# A nanobody against the helical face of an Hpt domain

The binder covered a helical surface of an Hpt domain-containing protein from Eubacteriales, where tyrosines and aliphatic side chains lay among charged and polar ones. All structures and changes in binding described here were computed by a model that judged predicted interfaces, and none was measured.

Target sequence: MKFRDLLNEIILEPEVTLTRLGVPMPSIKRYILRFPADPSYAQLKTAIGSREPGAIYHAAHNFKGLCLNLGFTPLAAHCQQLCVYAKKKDLEACNHTFNSVQISYYKIITSIETYMQTASD

Starting nanobody: QVQLQESGGGLVQAGGSLRLSCAASGHTLSIEAMGWFRQAPGKEREFVGAIMWDIGSTSYADSVKDRFTISRDNAKNTVYLEMNNLKPEDTAVYYCAALKAAALYLLRQGQADYWGQGTQVTVSS

Predicted starting complex, target first:
């Protein structure tokens, strides 16, 4: 599996993201491969478990920013939905939306892990 | 803080089987991956295998592939290492490890946020 194939798999519009970031491909590769090591997802999961709307909002907003920077647009959209529901203090909607966050997140994580085990470049 | 406690080690004859357990306690919601390592006398600690906590995806060292299986029980915050067809070369102290990130490649590189105390496995010929 080549790194460009990974990008096409996990980023909805890879050329838009590459242009916006405006850095060499080795830097892009480092940012993408470091995503599973970023604590933001685990912090959001912890916040969801706390049932504290303020904590959920903060963690979702932070994770949204990372996802937008890397071009994970569907995942960022789910994080935005969490921000909205957390502001409304609607914990049931937060829990439901977090299921969508998890599905989108683990699609990306498993693609990166597969690349790391099968990389040809 | 997370605490990890291994159990299930012991003495077993070559060709035998053992099942190790590692119970996690404390702030366990932060755990995204868990792994097993081993250290034989006079050798460096080596990766055995790992599991992504939420989805159960696994990765194994080549030396144990097809003989060892990692599983987890989310309700008990416990990961298991099922070891089959044991060989004298499997003799080691086995360590449980946990990461706050879903990055199995870090575990394969020997990085973890939390470590257990270890449990001895001895395989006699």
């Amino acid at each position: 599996m080549k790194f460009r194939d990974l990008l096409n798999e996990i980023i909805l519009e890879p050329e838009v993201t590459l242009t916006r970031l405006g850095v060499p491909m080795p830097s892009i590769k480092r940012y993408i491969l470091r995503f599973p090591a970023d604590p933001s997802y685990a912090q959001l999961k912890t916040a969801i478990g706390s049932r504290e709307p303020g904590a959920i909002y903060h963690a979702a907003h932070n994770f949204k920013g990372l996802c937008l920077n890397l071009g994970f647009t569907p995942l960022a959209a789910h994080c935005q939905q969490l921000c909205v529901y957390a502001k409304k203090k609607d914990l049931e909607a937060c829990n439901h939306t977090f299921n969508s966050v998890q599905i989108s997140y683990y699609k990306i994580i498993t693609s990166i892990e597969t690349y790391m085990q099968t990389a040809s470049d | 803080q997370v605490q990890l406690q291994e159990s299930g080690g012991g003495l077993v004859q070559a060709g035998g089987s053992l099942r190790l357990s590692c119970a996690a306690s404390g702030h366990t919601l932060s755990i995204e991956a868990m792994g097993w390592f081993r250290q034989a006398p006079g050798k460096e600690r080596e990766f055995v295998g790992a599991i992504m906590w939420d989805i159960g995806s696994t990765s194994y060292a080549d030396s144990v592939k097809d003989r060892f299986t990692i599983s987890r029980d989310n309700a008990k915050n416990t990961v298991y290492l099922e070891m089959n067809n044991l060989k004298p070369e499997d003799t080691a102290v086995y360590y449980c490890a946990a990461l706050k990130a879903a990055a199995l490649y870090l575990l394969r590189q020997g990085q973890a946020d939390y470590w257990g105390q270890g449990t001895q496995v001895t395989v006699s010929s």

Residues are numbered sequentially along each chain, without an antibody numbering scheme. Mutations are always in the binder, and each design was compared with the parent sequence, the best found up to that point.

## The loops across the helices

The first design paired D54->F in CDR2 with Y105->K in CDR3 and came out far behind in the prediction. Binder D54 had formed a salt bridge with target K45 and hydrogen bonds with target Y41 and Y106, which phenylalanine cannot make. Binder Y105 had hydrogen-bonded to the backbone of target L33 and lain against target P36 and M116. The variant could not be placed reliably, so its new contacts were unknown.

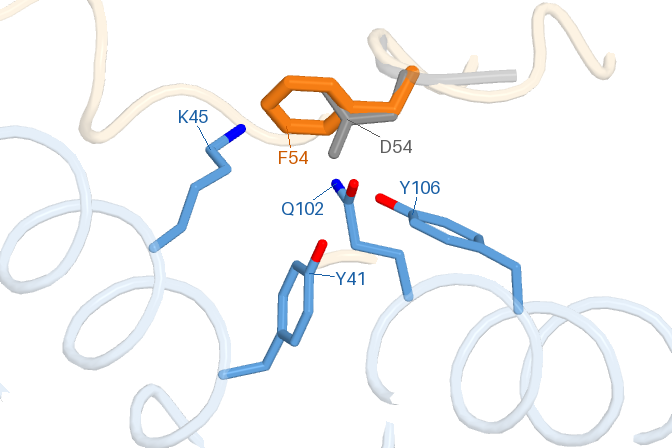
D54->F laid onto the parent's pose near target Y41, K45 and Y106, with the old side chain gray, the new one orange and target residues blue. In every panel, a dashed line is a polar contact in that particular model; only those that persist from model to model count as bonds in the text.

L29->M in CDR1 with A102->Y in CDR3 also fell far behind, leaving no dependable pose. Binder L29 had only grazed target K45, T46 and G49, while binder A102 sat close to target P36, Y105, Y106 and I109. A ring may have been too bulky for the alanine's space.

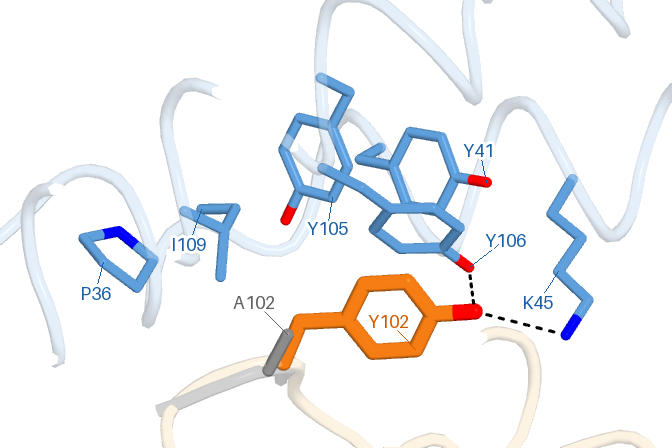
A102->Y among target P36, Y105, Y106 and I109.

Combining A102->I with Y105->N put the design far behind as well, and its placement was uncertain. Isoleucine added branching at position 102, and asparagine removed the ring that had covered target P36 and M116. Either could have been responsible.

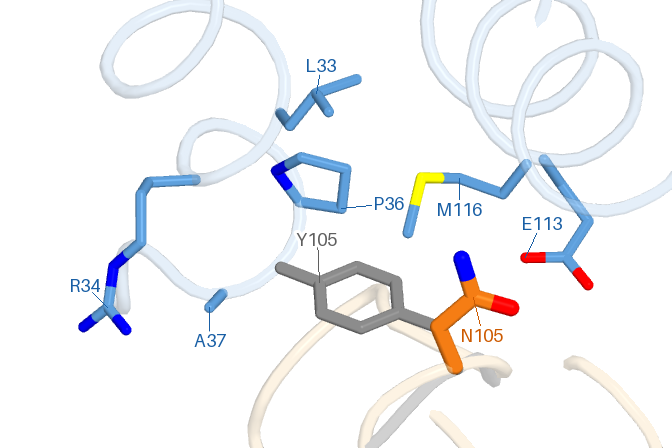
Y105->N laid onto the parent's pose near target L33, P36 and M116.

## The patch around target Y41, K45 and Y106

With E32->D in CDR1 and L104->A in CDR3, the prediction dropped far below the parent sequence. Binder E32 had lain against target Y41 and A42 while reaching target K45 and Y106 with its carboxylate, and binder L104 had rested on target E113. Both replacements were shorter and perhaps lacked reach, though no trustworthy pose emerged to show this.

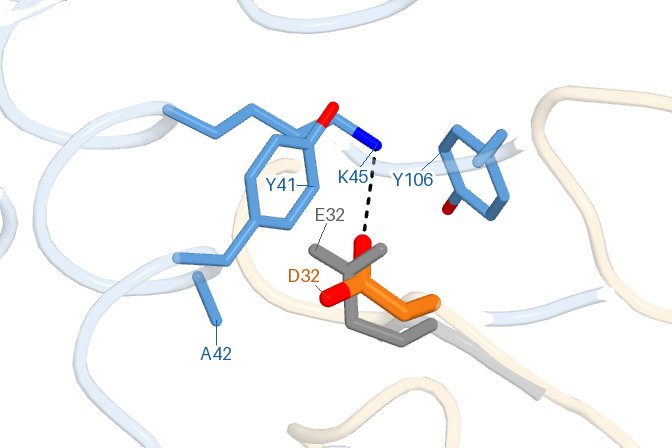
E32->D beside target Y41, A42, K45 and Y106.

The design carrying E32->L and D54->L came out far behind. Binder L32 still touched target Y41 and A42, and binder L54 met target Q102 and Y106. However, the salt bridges to target K45 and the hydrogen bonds to the target tyrosines were gone. Removing both acids probably left these polar groups poorly satisfied.

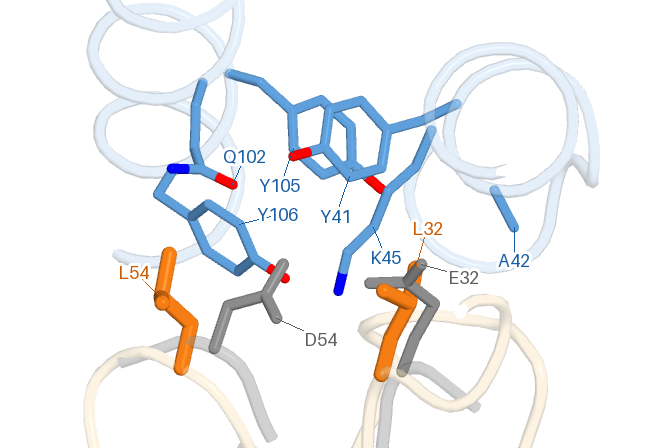
E32->L and D54->L near target Y41, A42, K45, Q102 and Y106.

M52->Y and D54->E, both in CDR2, came out far ahead in the prediction and gave a new parent sequence. Binder Y52 kept methionine's contacts with target Y106 and I109 and touched target T110 instead of E113. The longer acid at 54 retained the salt bridge to target K45 and hydrogen-bonded to target Y41 and Q102. The backbone of binder L29 also gained a bond to target K45. Greater reach and a broad ring both plausibly helped, but their effects were not separated.

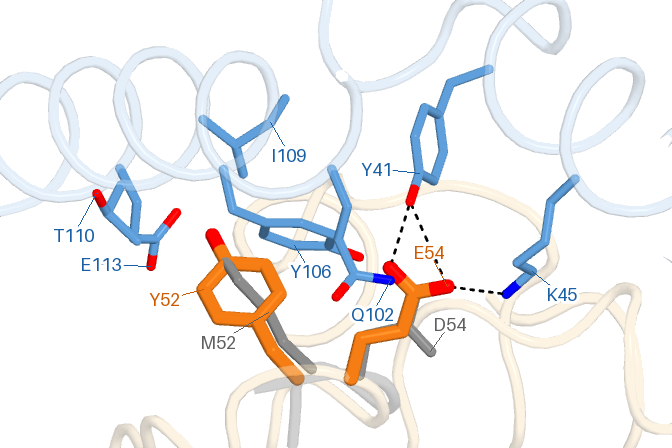
D54->E and M52->Y against target Y41, K45, Q102, Y106, I109 and T110.

E32->L together with A101->T in CDR3 moved ahead and became the parent sequence. Binder L32 gave up the salt bridge and hydrogen bond but covered target Y41 and A42, while binder T101 stayed against target A37. Binder E54 picked up a hydrogen bond to target Y106, binder A103 one to the backbone of target P36, and binder R108 one to target Q117. The contrast with the double leucine design suggested that position 32 could be nonpolar while position 54 supplied an acid.

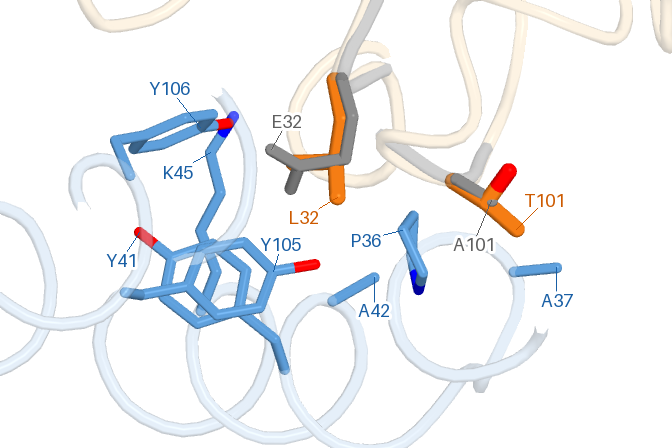
E32->L and A101->T near target A37, Y41, A42 and K45.

## CDR3 and its neighboring loops

L104->Y with Y105->R landed far behind, without a credible pose. In the parent sequence, these adjacent residues had engaged target L33, P36, E113 and M116. Arginine might seem a natural partner for target E113, but the changed shapes may not have fitted this stretch.

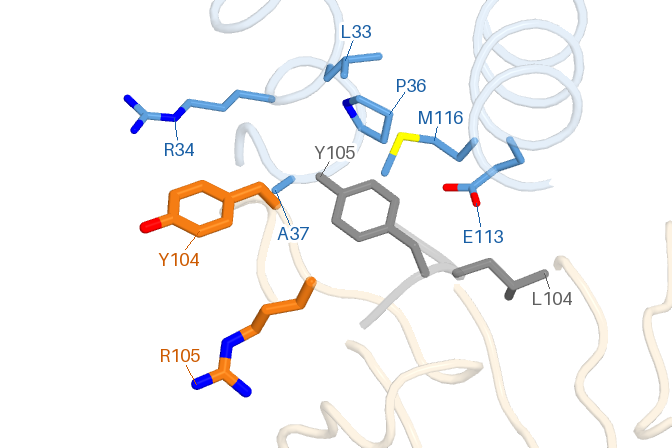
L104->Y and Y105->R laid onto the parent's pose near target P36, E113 and M116.

Shortening two side chains through L32->A and I55->V left the design behind in the prediction. Binder A32 lost target Y41 and A42 and merely brushed target Y106, whereas binder V55 in CDR2 kept target Y106 and added target Q102. The backbone bond from binder A103 also disappeared. Lost nonpolar contact at position 32 seemed the likelier cause.

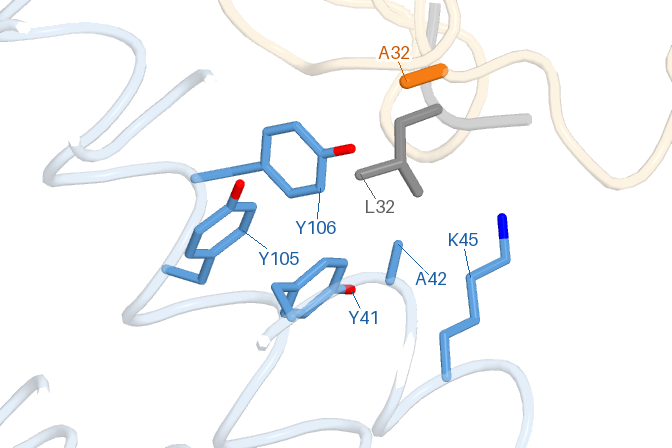
L32->A near target Y41, A42 and Y106.

The pair L29->F and A102->Q came out far behind. Binder F29 held no lasting contact, losing the backbone bond to target K45. Binder Q102 gained hydrogen bonds to target Y105 and Y106 and touched target Y41, but binder L32 lost that tyrosine and binder A103 lost its backbone bond. Glutamine may have made its extra contacts by displacing its neighbors.

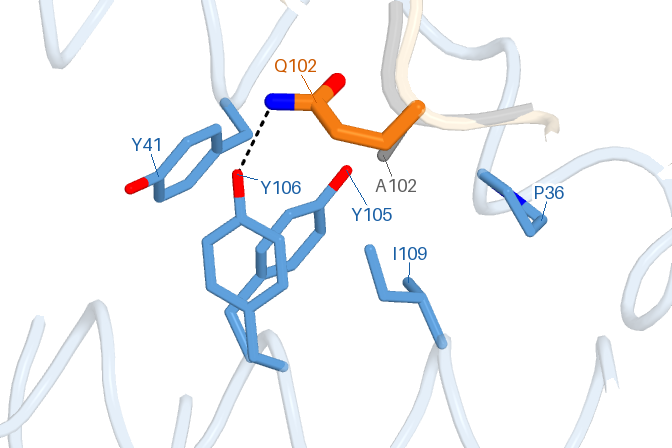
A102->Q among target P36, Y41, Y105, Y106 and I109.

When L29->F was paired with Y105->H, the prediction stayed about level, and the parent sequence was retained. Binder F29 exchanged the bond to target K45 for contact with target T46. Binder H105 released target L33 and P36, kept target M116 and added a side-chain hydrogen bond to target E113. That phenylalanine was tolerated here pointed toward A102->Q as the previous design's problem.

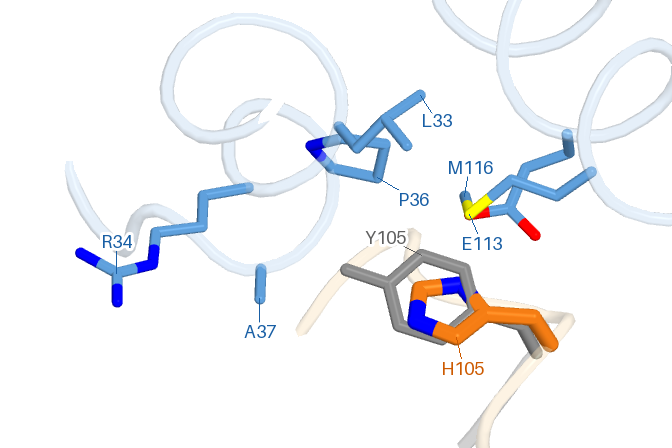
Y105->H near target L33, P36, E113 and M116.

Y52->R with the reversion T101->A fell behind. Binder R52 formed a salt bridge with target E113 but lost target I109 and T110, while binder A101 still touched target A37. Binder L104 and Y105 lost their contacts with target E113. Arginine may have competed with CDR3 for that acid while covering the helix less well.

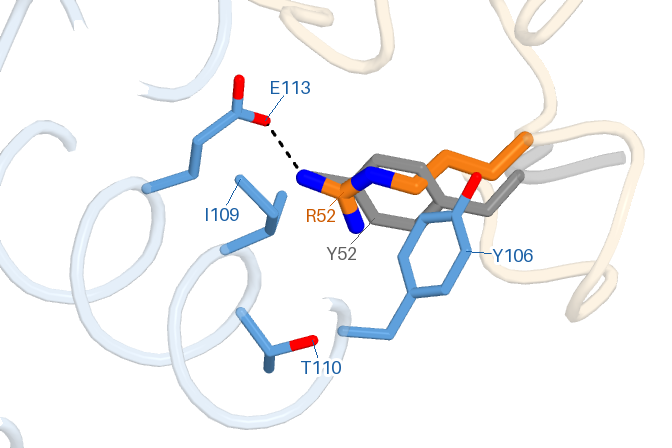
Y52->R beside target Y106, I109, T110 and E113.

The prediction put Y105->I with R108->E far behind and offered no reliable pose. Isoleucine removed the side chain's ability to hydrogen-bond at position 105. Binder R108 in CDR3 had bonded to target Q117, and reversing its charge near target E113 could have caused repulsion.

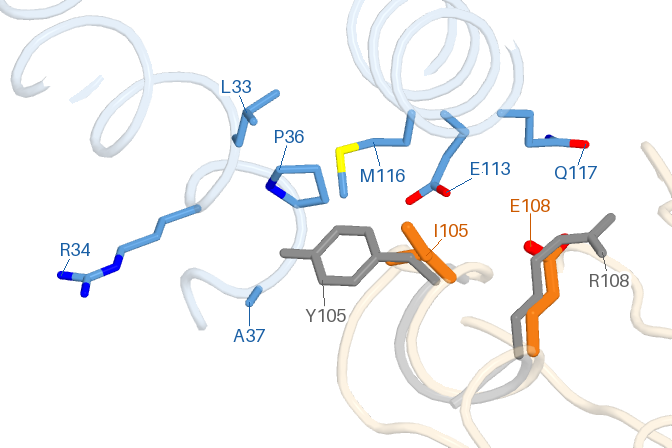
Y105->I and R108->E laid onto the parent's pose near target E113, M116 and Q117.

## The margins of the interface and the adjoining contacts

S30->T in CDR1 and K100->L in CDR3 made no real difference and were not kept. Neither residue at position 30 held a steady contact, and both at position 100 only skimmed target A42, so there was apparently little to gain or lose.

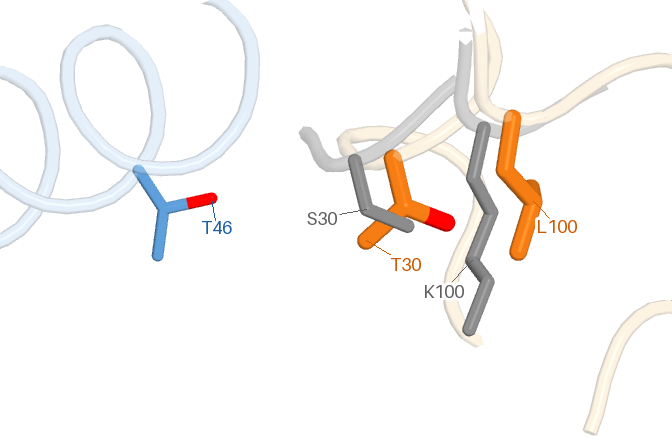
K100->L and S30->T, with target T46 drawn.

A33->I in CDR1 with Y105->H came out ahead and was carried forward as the parent sequence. Binder H105 again traded target L33 and P36 for a closer association with target E113, and binder Y52 lost target T110. Neither residue at position 33 contacted the target steadily. Since the earlier histidine design had only drawn level, isoleucine may have supported the loops from within, or L29->F may have masked a benefit. The contacts did not settle this.

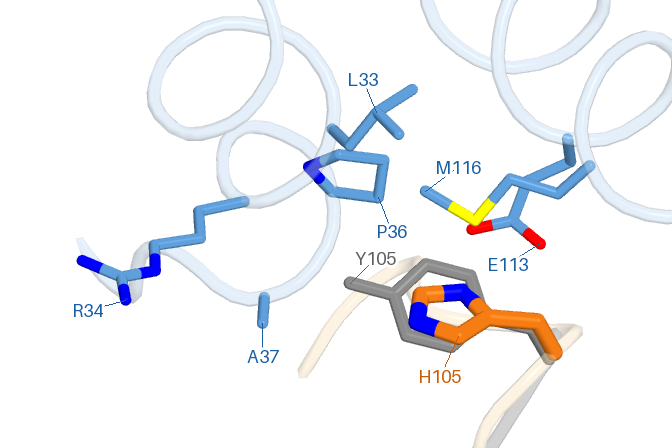
Y105->H beside target L33, P36, E113 and M116.

Y52->E with A102->G ended far behind, and the model could not position it with confidence. Glutamate replaced the ring lying on target Y106 and I109 with a negative charge near target E113. Glycine removed the methyl group that had touched target Y105 and I109, and may have loosened CDR3.

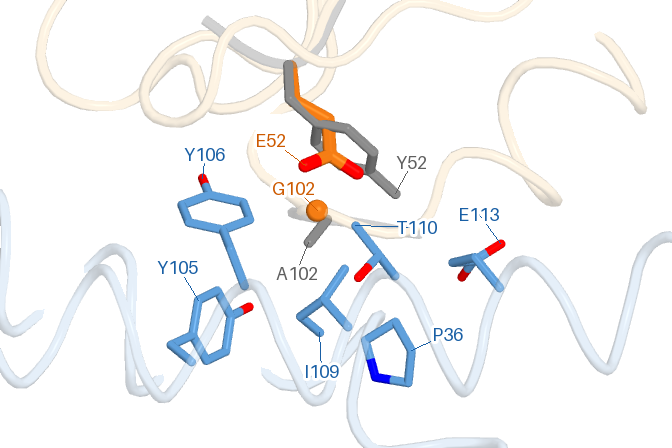
A102->G and Y52->E laid onto the parent's pose near target Y105, Y106, I109 and E113.

S30->K with L32->I finished about even with the parent sequence, which stayed in place. Binder K30, like serine, only grazed target A42 and T46. Binder I32 covered target Y41 and A42 as leucine had, suggesting that either shape suited this spot.

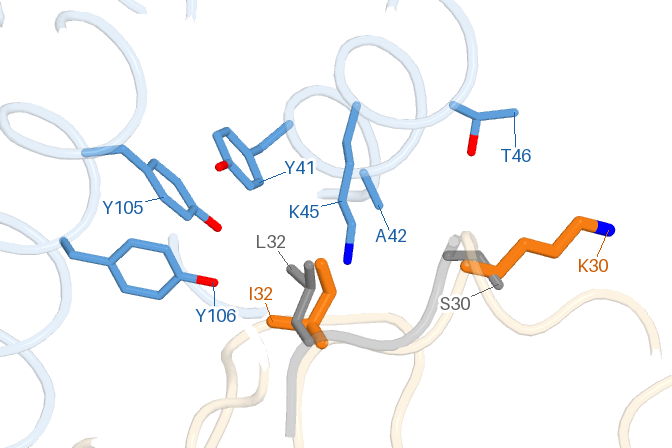
L32->I and S30->K near target Y41, A42 and T46.

## The assembled interface

The best design carried E32->L, A33->I, M52->Y, D54->E, A101->T and Y105->H. It came out far ahead of the starting nanobody in the prediction, with a confidently modelled interface.

Final sequence: QVQLQESGGGLVQAGGSLRLSCAASGHTLSILIMGWFRQAPGKEREFVGAIYWEIGSTSYADSVKDRFTISRDNAKNTVYLEMNNLKPEDTAVYYCAALKTAALHLLRQGQADYWGQGTQVTVSS

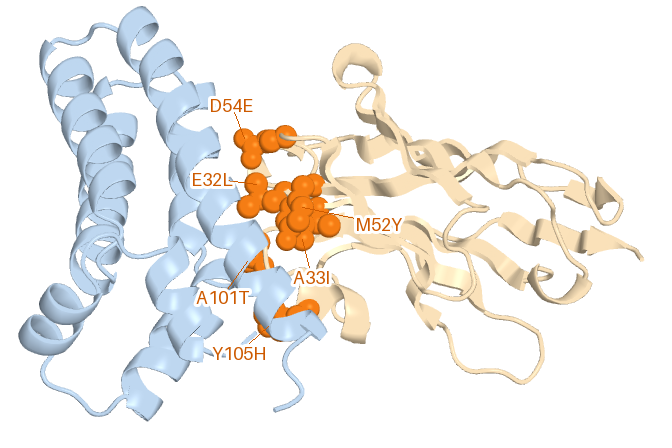
The final complex, with the target pale blue, the binder pale orange and the side chains that differ from the start as orange spheres.

Because mutations came in pairs, preferences at single positions remained inferences. The predictions favored a glutamate at binder position 54, bonding to target Y41, Q102 and Y106 beside target K45, which the CDR1 backbone also held. They favored leucine or isoleucine at 32 over target Y41 and A42, and tyrosine at 52 over target Y106 and I109.

In CDR3, they favored alanine at 102, with the backbone of 102 and 103 bonded to target P36. Position 105 suited a hydrogen-bonding ring, histidine or tyrosine, near target E113 and M116, flanked by binder L104 on target E113 and binder R108 on target Q117. Binder T101 and I33 belonged to improved designs, though their own contributions were unclear, and positions 30 and 100 appeared tolerant.

The predictions argued against removing the acid at 54, placing a charge at 52, shrinking 32, enlarging or removing the side chain at 102, giving up the ring at 105, and reversing the charge at 108.